# Fitting a nanobody to an XRE family transcriptional regulator

A tyrosine on one helix marks this site on the target, an XRE family transcriptional regulator. Around it lie further helices, nonpolar side chains and an arginine-rich loop. The binder is a 118-residue nanobody (VHH). Every structure and binding outcome here comes from computation rather than experiment.

Target sequence: MAEVRVKLLEVMAKKRIRYVRDLAKMTNLSPTVLYDLVNDKKRSIRLDTIARLCEALDCEIEELIEIKKDNKV

Starting binder: QVQLQESGGGLVQAGGSLRLSCAASGSSEEADYEGWYRQAPGKEREFVAAIYRGGSTYYADSVKGRFTISRDNAKNTVYLQMNSLKPEDTAVYYCAVLFRTDYGAFYWGQGTQVTVSS

This is the structural model for those sequences.
Amino acid sequence: MAEVRVKLLEVMAKKRIRYVRDLAKMTNLSPTVLYDLVNDKKRSIRLDTIARLCEALDCEIEELIEIKKDNKV
Amino acid sequence: QVQLQESGGGLVQAGGSLRLSCAASGSSEEADYEGWYRQAPGKEREFVAAIYRGGSTYYADSVKGRFTISRDNAKNTVYLQMNSLKPEDTAVYYCAVLFRTDYGAFYWGQGTQVTVSS
């Protein structure tokens, strides 16, 4: 069974972005939406939110979203 | 003001173990996120391990099975147990914490050097 994780905090740390509110300004997303993404309780994310984050963070989707597939065949 | 102090780094032979500590002061709040990152000379800072307030842990693929992150909430301290160390683990290790205060802010330690010799 595949596992999905949003690695927003890891990318922010790699890019040395200290404040969630600064990321909110960069992406034109609310700080509440972004802070909910950094909590390990959010199970869905809009595709346009992904696009905004990848553009603002100058990262690839694979750096932001981790999908671990079950490789048993 | 929140301050982070890493400790536990040093020189170790390949295959050895080290335990890093990150102690936070200046806040009694529980962190929403605590993590370890590392940076080798000339390379980007990379994710190593994280622990969330709910207890979920995550690791970079390169360290899974060898490193263990844990937290002592009473001491406001996060640990990184590093076993089976390899020369490629050589880096400055930084801890980072996220507190909800002020809309979520990261605080970073000054780093501790880990050197793994062959």
């Amino acid at each position: 069974m595949a596992e999905v994780r949003v690695k927003l905090l890891e990318v922010m740390a790699k890019k040395r972005i200290r404040y969630v509110r600064d990321l909110a300004k960069m992406t034109n997303l609310s700080p509440t939406v972004l802070y909910d993404l950094v909590n390990d309780k959010k199970r869905s994310i809009r595709l346009d939110t992904i696009a905004r984050l990848c553009e603002a963070l100058d990262c690839e989707i694979e750096e932001l979203i981790e999908i671990k597939k079950d490789n048993k065949v | 003001q929140v301050q982070l102090q890493e400790s536990g780094g040093g020189l170790v032979q390949a295959g050895g173990s080290l335990r890093l500590s990150c102690a936070a002061s200046g806040s009694s709040e529980e962190a929403d996120y605590e993590g370890w990152y590392r940076q080798a000379p000339g390379k980007e800072r990379e994710f190593v391990a994280a622990i969330y307030r709910g207890g979920s842990t995550y690791y970079a693929d390169s360290v899974k099975g060898r490193f263990t992150i844990s937290r002592d909430n009473a001491k406001n301290t996060v640990y990184l147990q590093m076993n089976s160390l390899k020369p490629e683990d050589t880096a400055v290790y930084y801890c980072a914490v996220l507190f909800r205060t002020d809309y979520g802010a990261f605080y970073w330690g000054q780093g501790t050097q880990v050197t793994v010799s062959s």

Numbering is sequential along each chain, with no antibody scheme applied. All mutations are in the binder, and each round is compared with the running best, initially the starting design.

## Round 1

Q: How does binding shift, if at all, with Y103G?

A: Predicted binding barely shifts. Binder Y103, in CDR3, only grazes target V20 and Y35, so its ring probably contributes little. The glycine variant has no reliable pose, and the starting design stays.

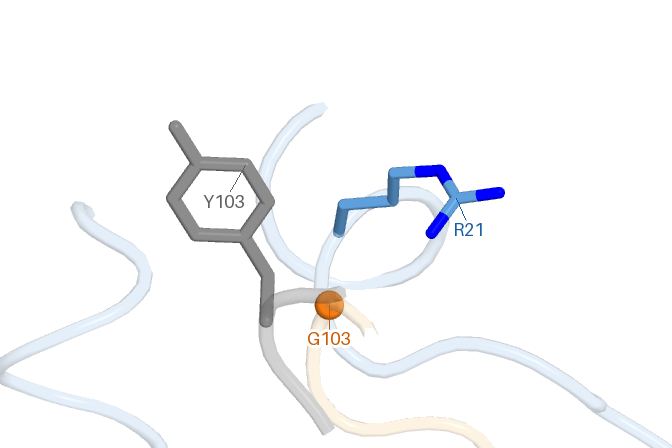
Y103G near target R21, with the old side chain gray, the new residue orange and target residues blue. The close-ups each come from a single predicted structure, whose polar contacts are dashed; the description keeps to bonds found in a majority of the models.

## Round 2

Q: What is the expected effect of Y33F/S56I/L98A?

A: It is expected to diminish binding and is dropped. Binder Y33 (CDR1) rests on target L9, binder S56 (CDR2) hydrogen-bonds to target D40, and binder L98 (CDR3) lies against target L9 and Y35. The mutations remove two hydroxyls and shrink a nonpolar side chain. The new pose is uncertain, and no single change can be blamed.

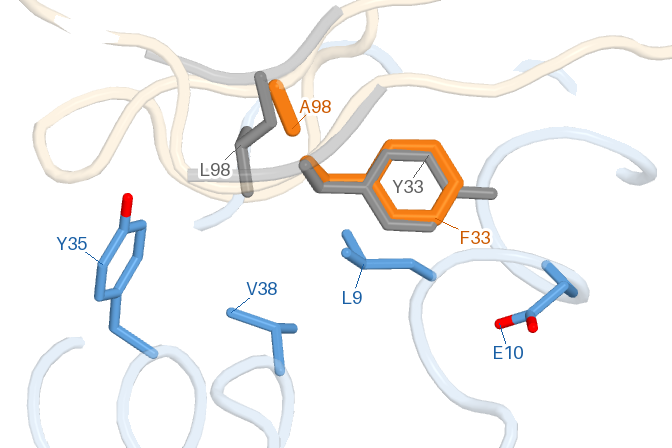
Y33F and L98A, laid onto the earlier pose, with target L9, E10, Y35 and V38.

## Round 3

Q: What does Y33F alone do to affinity?

A: It lowers predicted affinity, so tyrosine stays. Phenylalanine keeps the ring that meets target L9 and lacks only the hydroxyl. The variant cannot be placed with confidence, and the contacts do not explain the loss.

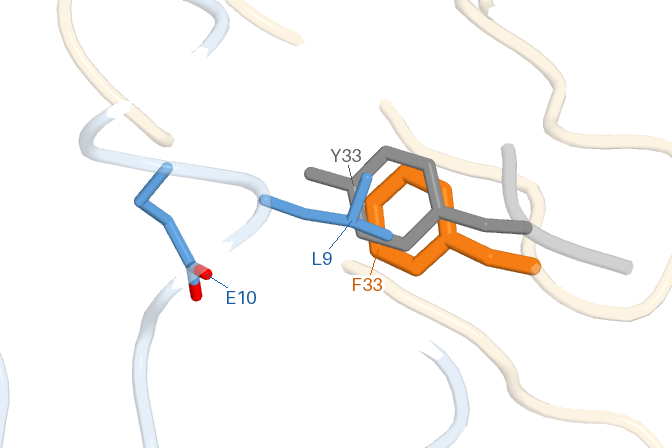
Y33F beside target L9 and E10.

## Round 4

Q: Is D32F an upgrade, a downgrade or a lateral move?

A: It is predicted to be a lateral move and is not kept. Binder D32, in CDR1, touches and hydrogen-bonds to target Y35. Phenylalanine lies against target V38 and N39 instead, while binder Y58 stops packing against target D40. The new contacts may roughly repay the lost ones.

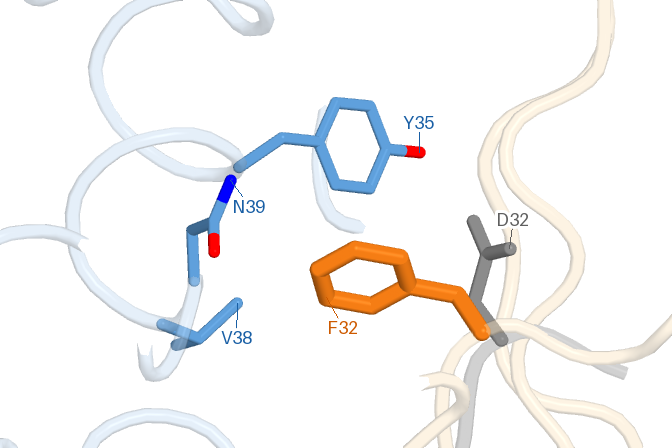
D32F with target Y35, V38 and N39.

## Round 5

Q: What is the net effect of Y33F/L98I/F99L?

A: The prediction is a net loss in binding, so the running best stands. Binder Y33 and L98 both contact target L9, while binder F99, in CDR3, only brushes target Y35. No dependable pose emerges. Y33F already loses ground alone in this background, but each mutation's share is unknown.

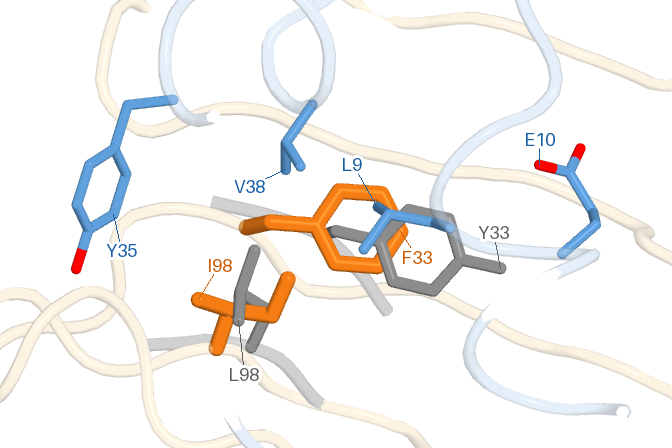
L98I and Y33F with target L9, E10, Y35 and V38.

## Round 6

Q: Which way, if either, does R100Y move binding?

A: Predicted binding moves downward, and arginine stays. Binder R100, in CDR3, lies against target Y35. A rigid aromatic ring may fit there less easily than a flexible chain, though the variant's pose is too uncertain to check this.

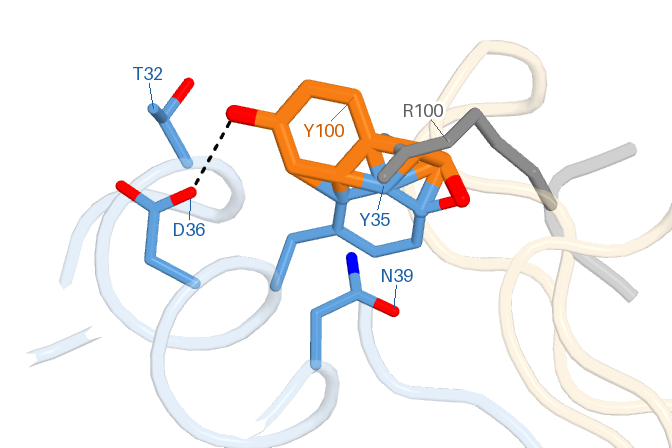
R100Y with target T32, Y35, D36 and N39.

## Round 7

Q: What should we expect from L98I?

A: Binding is expected to weaken, so the mutation is set aside. Binder L98 contacts both target L9 and Y35. Isoleucine is equally large but branches nearer the backbone, which may spoil the fit. With no trustworthy pose, that remains an inference.

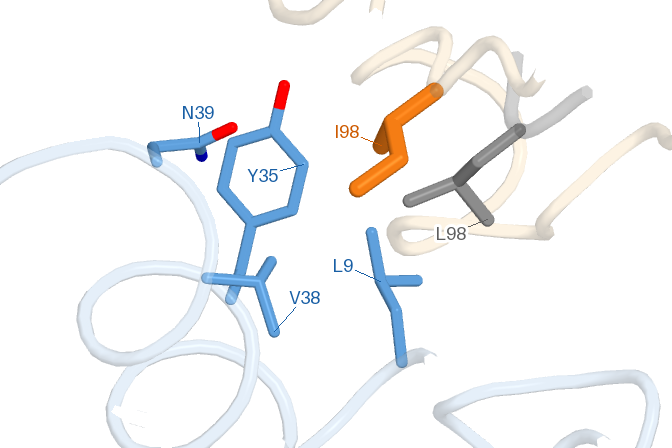
L98I with target L9, Y35, V38 and N39.

## Round 8

Q: How does Y58N/F99W/Y103F affect affinity?

A: It reduces predicted affinity and is discarded. Binder Y58, in CDR2, packs against target R5 and D40 and hydrogen-bonds to the latter, whereas binder F99 and Y103 hardly reach the target. Losing the Y58 ring is a plausible cause, but it is not tested alone and the new contacts are unresolved.

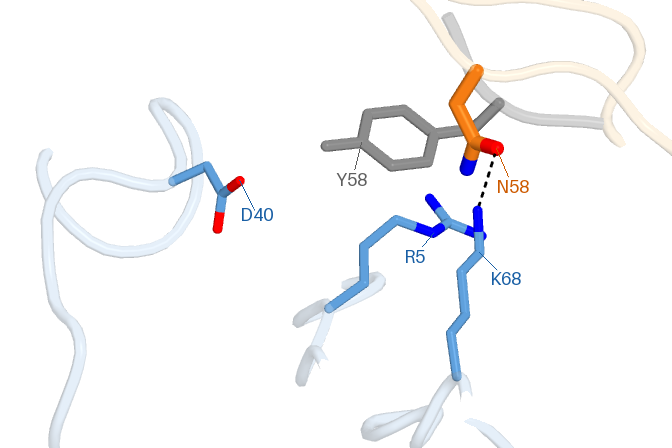
Y58N with target R5, D40 and K68.

## Round 9

Q: How does D32K/D102R/Y103G compare with the running best?

A: It is a predicted downgrade and goes no further. Binder D32 hydrogen-bonds to target Y35, and binder D102, in CDR3, skims target R21. Y103G alone makes little difference, so suspicion falls on the two charge reversals, which could bring repulsion near the target's arginines. No firm pose confirms this.

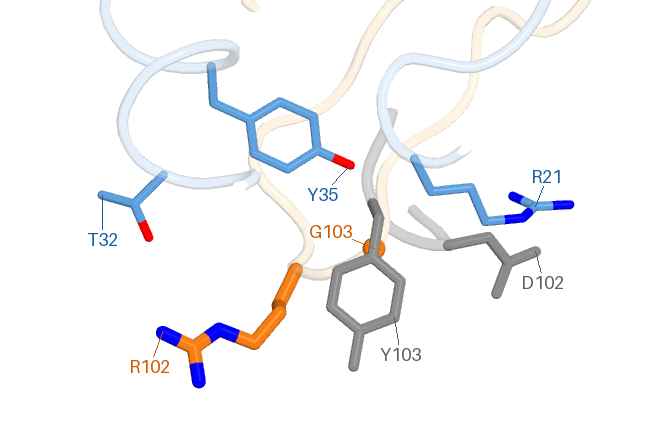
Y103G and D102R with target R21, T32 and Y35.

## Round 10

Q: What is the overall effect of D32S?

A: A net loss in binding is predicted, so aspartate remains. Serine may be too short to keep the hydrogen bond to target Y35 and too small to find substitute contacts, as phenylalanine does. Its placement is uncertain.

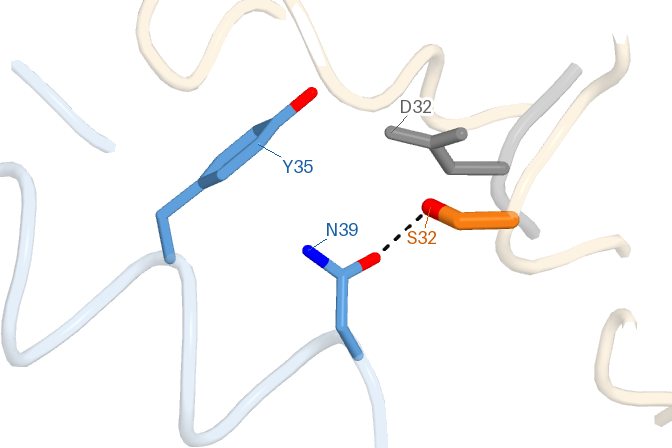
D32S with target Y35 and N39.

## Round 11

Q: Does binding shift with Y52R/S56G/A105R?

A: It shifts downward in the prediction, and the running best is unchanged. Binder Y52 (CDR2) packs against target L9 and D40, binder S56 hydrogen-bonds to that aspartate, and binder A105 (CDR3) sits against target Y19. All three contacts are at risk, and two positive charges arrive at an arginine-rich site. The variant has no settled pose, and the effects cannot be separated.

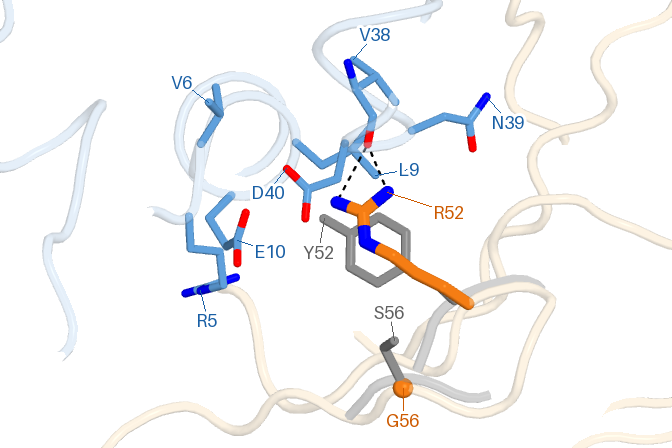
Y52R and S56G with target residues including R5, L9, E10 and D40.

## Round 12

Q: What effect is expected from L98F?

A: It is expected to enhance binding and becomes the running best. Leucine contacts target L9 and Y35, while phenylalanine spans target L9 and V20. The larger ring probably fills the space between these nonpolar side chains better.

Elsewhere, binder Y33 gains contact with target E10, binder W108 meets target R16, and binder S56 hydrogen-bonds to target K41. The hydrogen bond from binder D32 to target Y35 is lost.

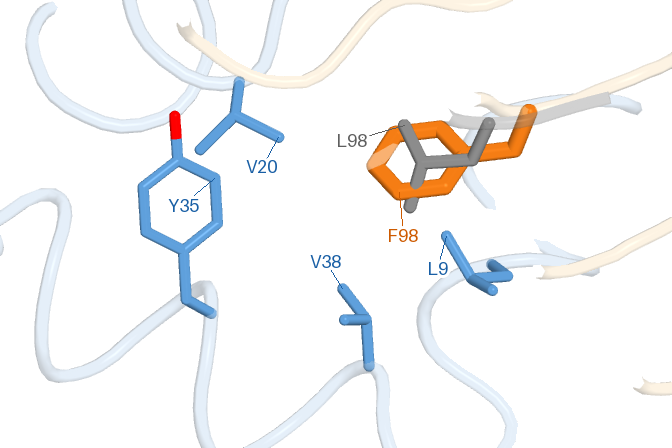
L98F with target L9, V20, Y35 and V38.

## Round 13

Q: With F98 in place, what does Y33F do to affinity?

A: It raises predicted affinity and is carried forward. Either ring packs against target L9 and E10, but binder Y52 now hydrogen-bonds to target E10, and binder W108 to the backbone of target A13. The same mutation loses in round 3, so the hydroxyl is not simply a liability. F98 may seat the interface in a way that changes what suits position 33.

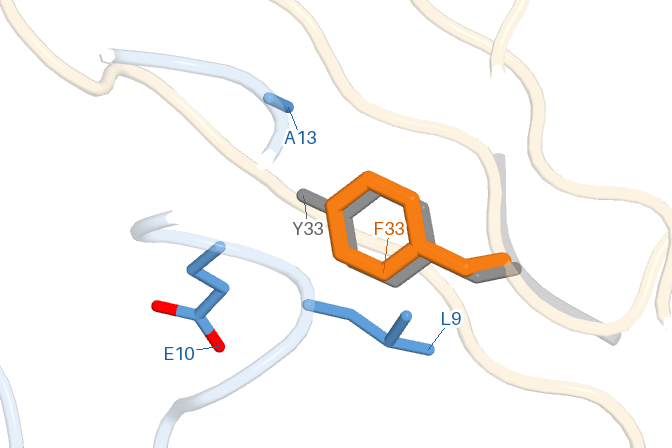
Y33F with target L9, E10 and A13.

## Round 14

Q: Is F106R a step up, down or sideways?

A: It is a large predicted step down, so phenylalanine stays. Binder F106, in CDR3, nestles against target L9, M12 and A13, and its backbone hydrogen-bonds with target R18. Arginine would put a charge on that nonpolar patch, beside a positive loop. This likely explains the loss, although the variant yields no convincing pose.

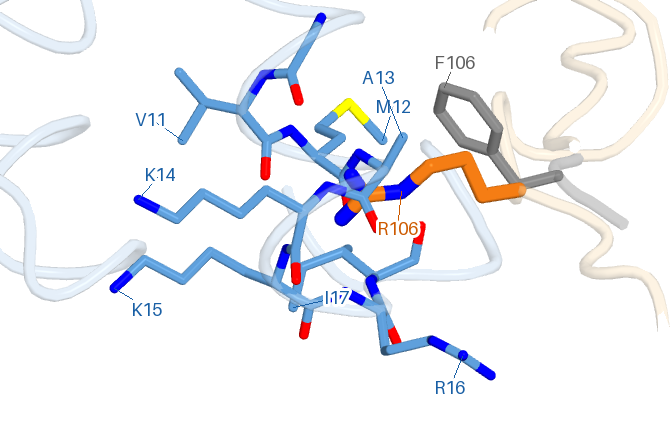
F106R, laid onto the earlier pose, with target residues including M12, A13, R16 and I17.

## Round 15

Q: What is the net result of Y52R/Y58T/Y103W?

A: A large net loss in binding is predicted, and none of the three is kept. Binder residue 52 trades its hydrogen bond to target E10 and packing against target D40 for a bond to the backbone of target V38. Binder T58 hydrogen-bonds to target R5 but loses the tyrosine's packing and its bond to target D40. Binder S56 also switches to target R5, leaving target D40 and K41.

Binder W103 gains packing and a backbone hydrogen bond with target Y35. Losing the CDR2 hold on target D40 may outweigh this, though no mutation is isolated.

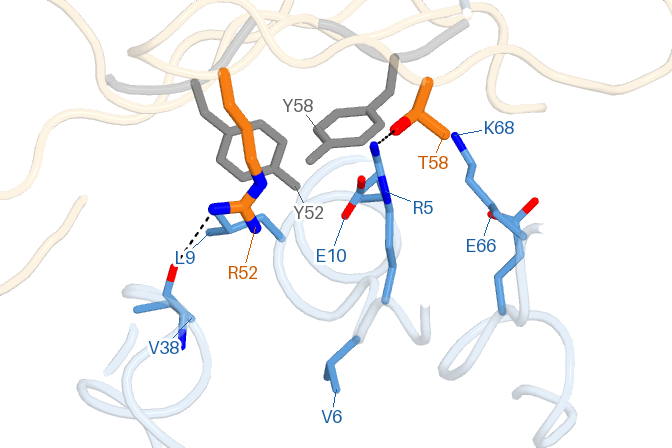
Y52R and Y58T with target residues including R5, L9, E10 and V38.

## Round 16

Q: How does binding respond to F98S?

A: Predicted binding falls sharply, so F98 stays. Small, polar serine probably cannot bridge target L9 and V20 as the ring does. Its pose is unresolved, but the result fits the earlier rounds: this position seems to need nonpolar bulk of a suitable shape.

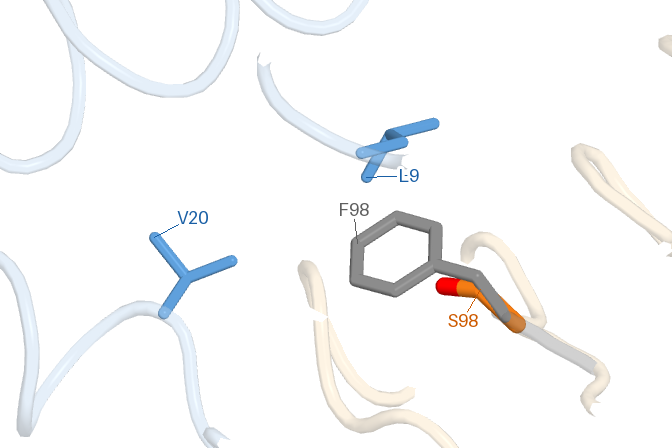
F98S, laid onto the earlier pose, with target L9 and V20.

## Round 17

Q: What is the expected effect of E34S/R100L/Y103G?

A: It is expected to enhance binding, and all three mutations are kept. Binder residue 34, in CDR1, has no steady target contact before or after. Binder R100, by now hydrogen-bonded to the backbone of target Y35, gives way to a leucine that packs against that tyrosine. Binder G103 bonds to the same tyrosine through its backbone. Binder S56 loses its bond to target K41, and binder Y58 its packing against target D40.

Leucine and flexible glycine may let CDR3 settle around target Y35, but the credit belongs to the set. Y103G alone changes little in the starting design.

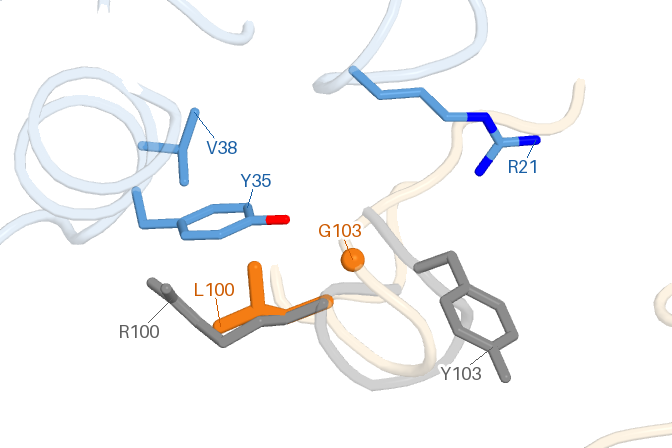
Y103G and R100L with target R21, Y35 and V38.

## What this target wants

The overall best design carries Y33F/E34S/L98F/R100L/Y103G. Its predicted binding is far better than the start's, with moderate confidence in the modelled interface.

Final binder: QVQLQESGGGLVQAGGSLRLSCAASGSSEEADFSGWYRQAPGKEREFVAAIYRGGSTYYADSVKGRFTISRDNAKNTVYLQMNSLKPEDTAVYYCAVFFLTDGGAFYWGQGTQVTVSS

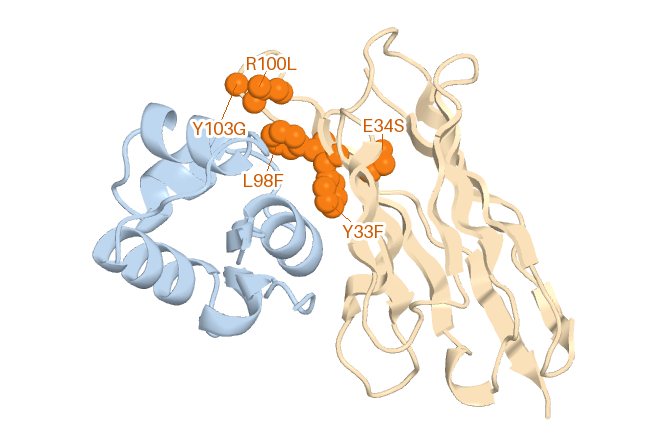
The final complex, with the target pale blue, the binder pale orange and side chains that differ from the start as orange spheres.

The predictions favor aromatic rings around target L9. Binder F98 bridges it to target V20, and binder F106 links it to target M12 and A13. Binder F33 covers target L9 and E10, but outperforms tyrosine only with F98 present.

In CDR2, they favor keeping Y52 against target E10 and D40, and Y58 against target R5, although neither is tested alone. At target Y35, they favor binder L100 and G103, on evidence shared with E34S.

In the model, the backbones of binder G104 and F106 pair with those of target V20 and R18. Framework residues Y37, R45, F47 and W108 add contacts along the target from E10 to R18.

The predictions disfavor serine or isoleucine at binder position 98, arginine at 106, tyrosine at 100 and serine at 32. Every combination that replaces a CDR2 tyrosine also fares worse, even one that makes new hydrogen bonds.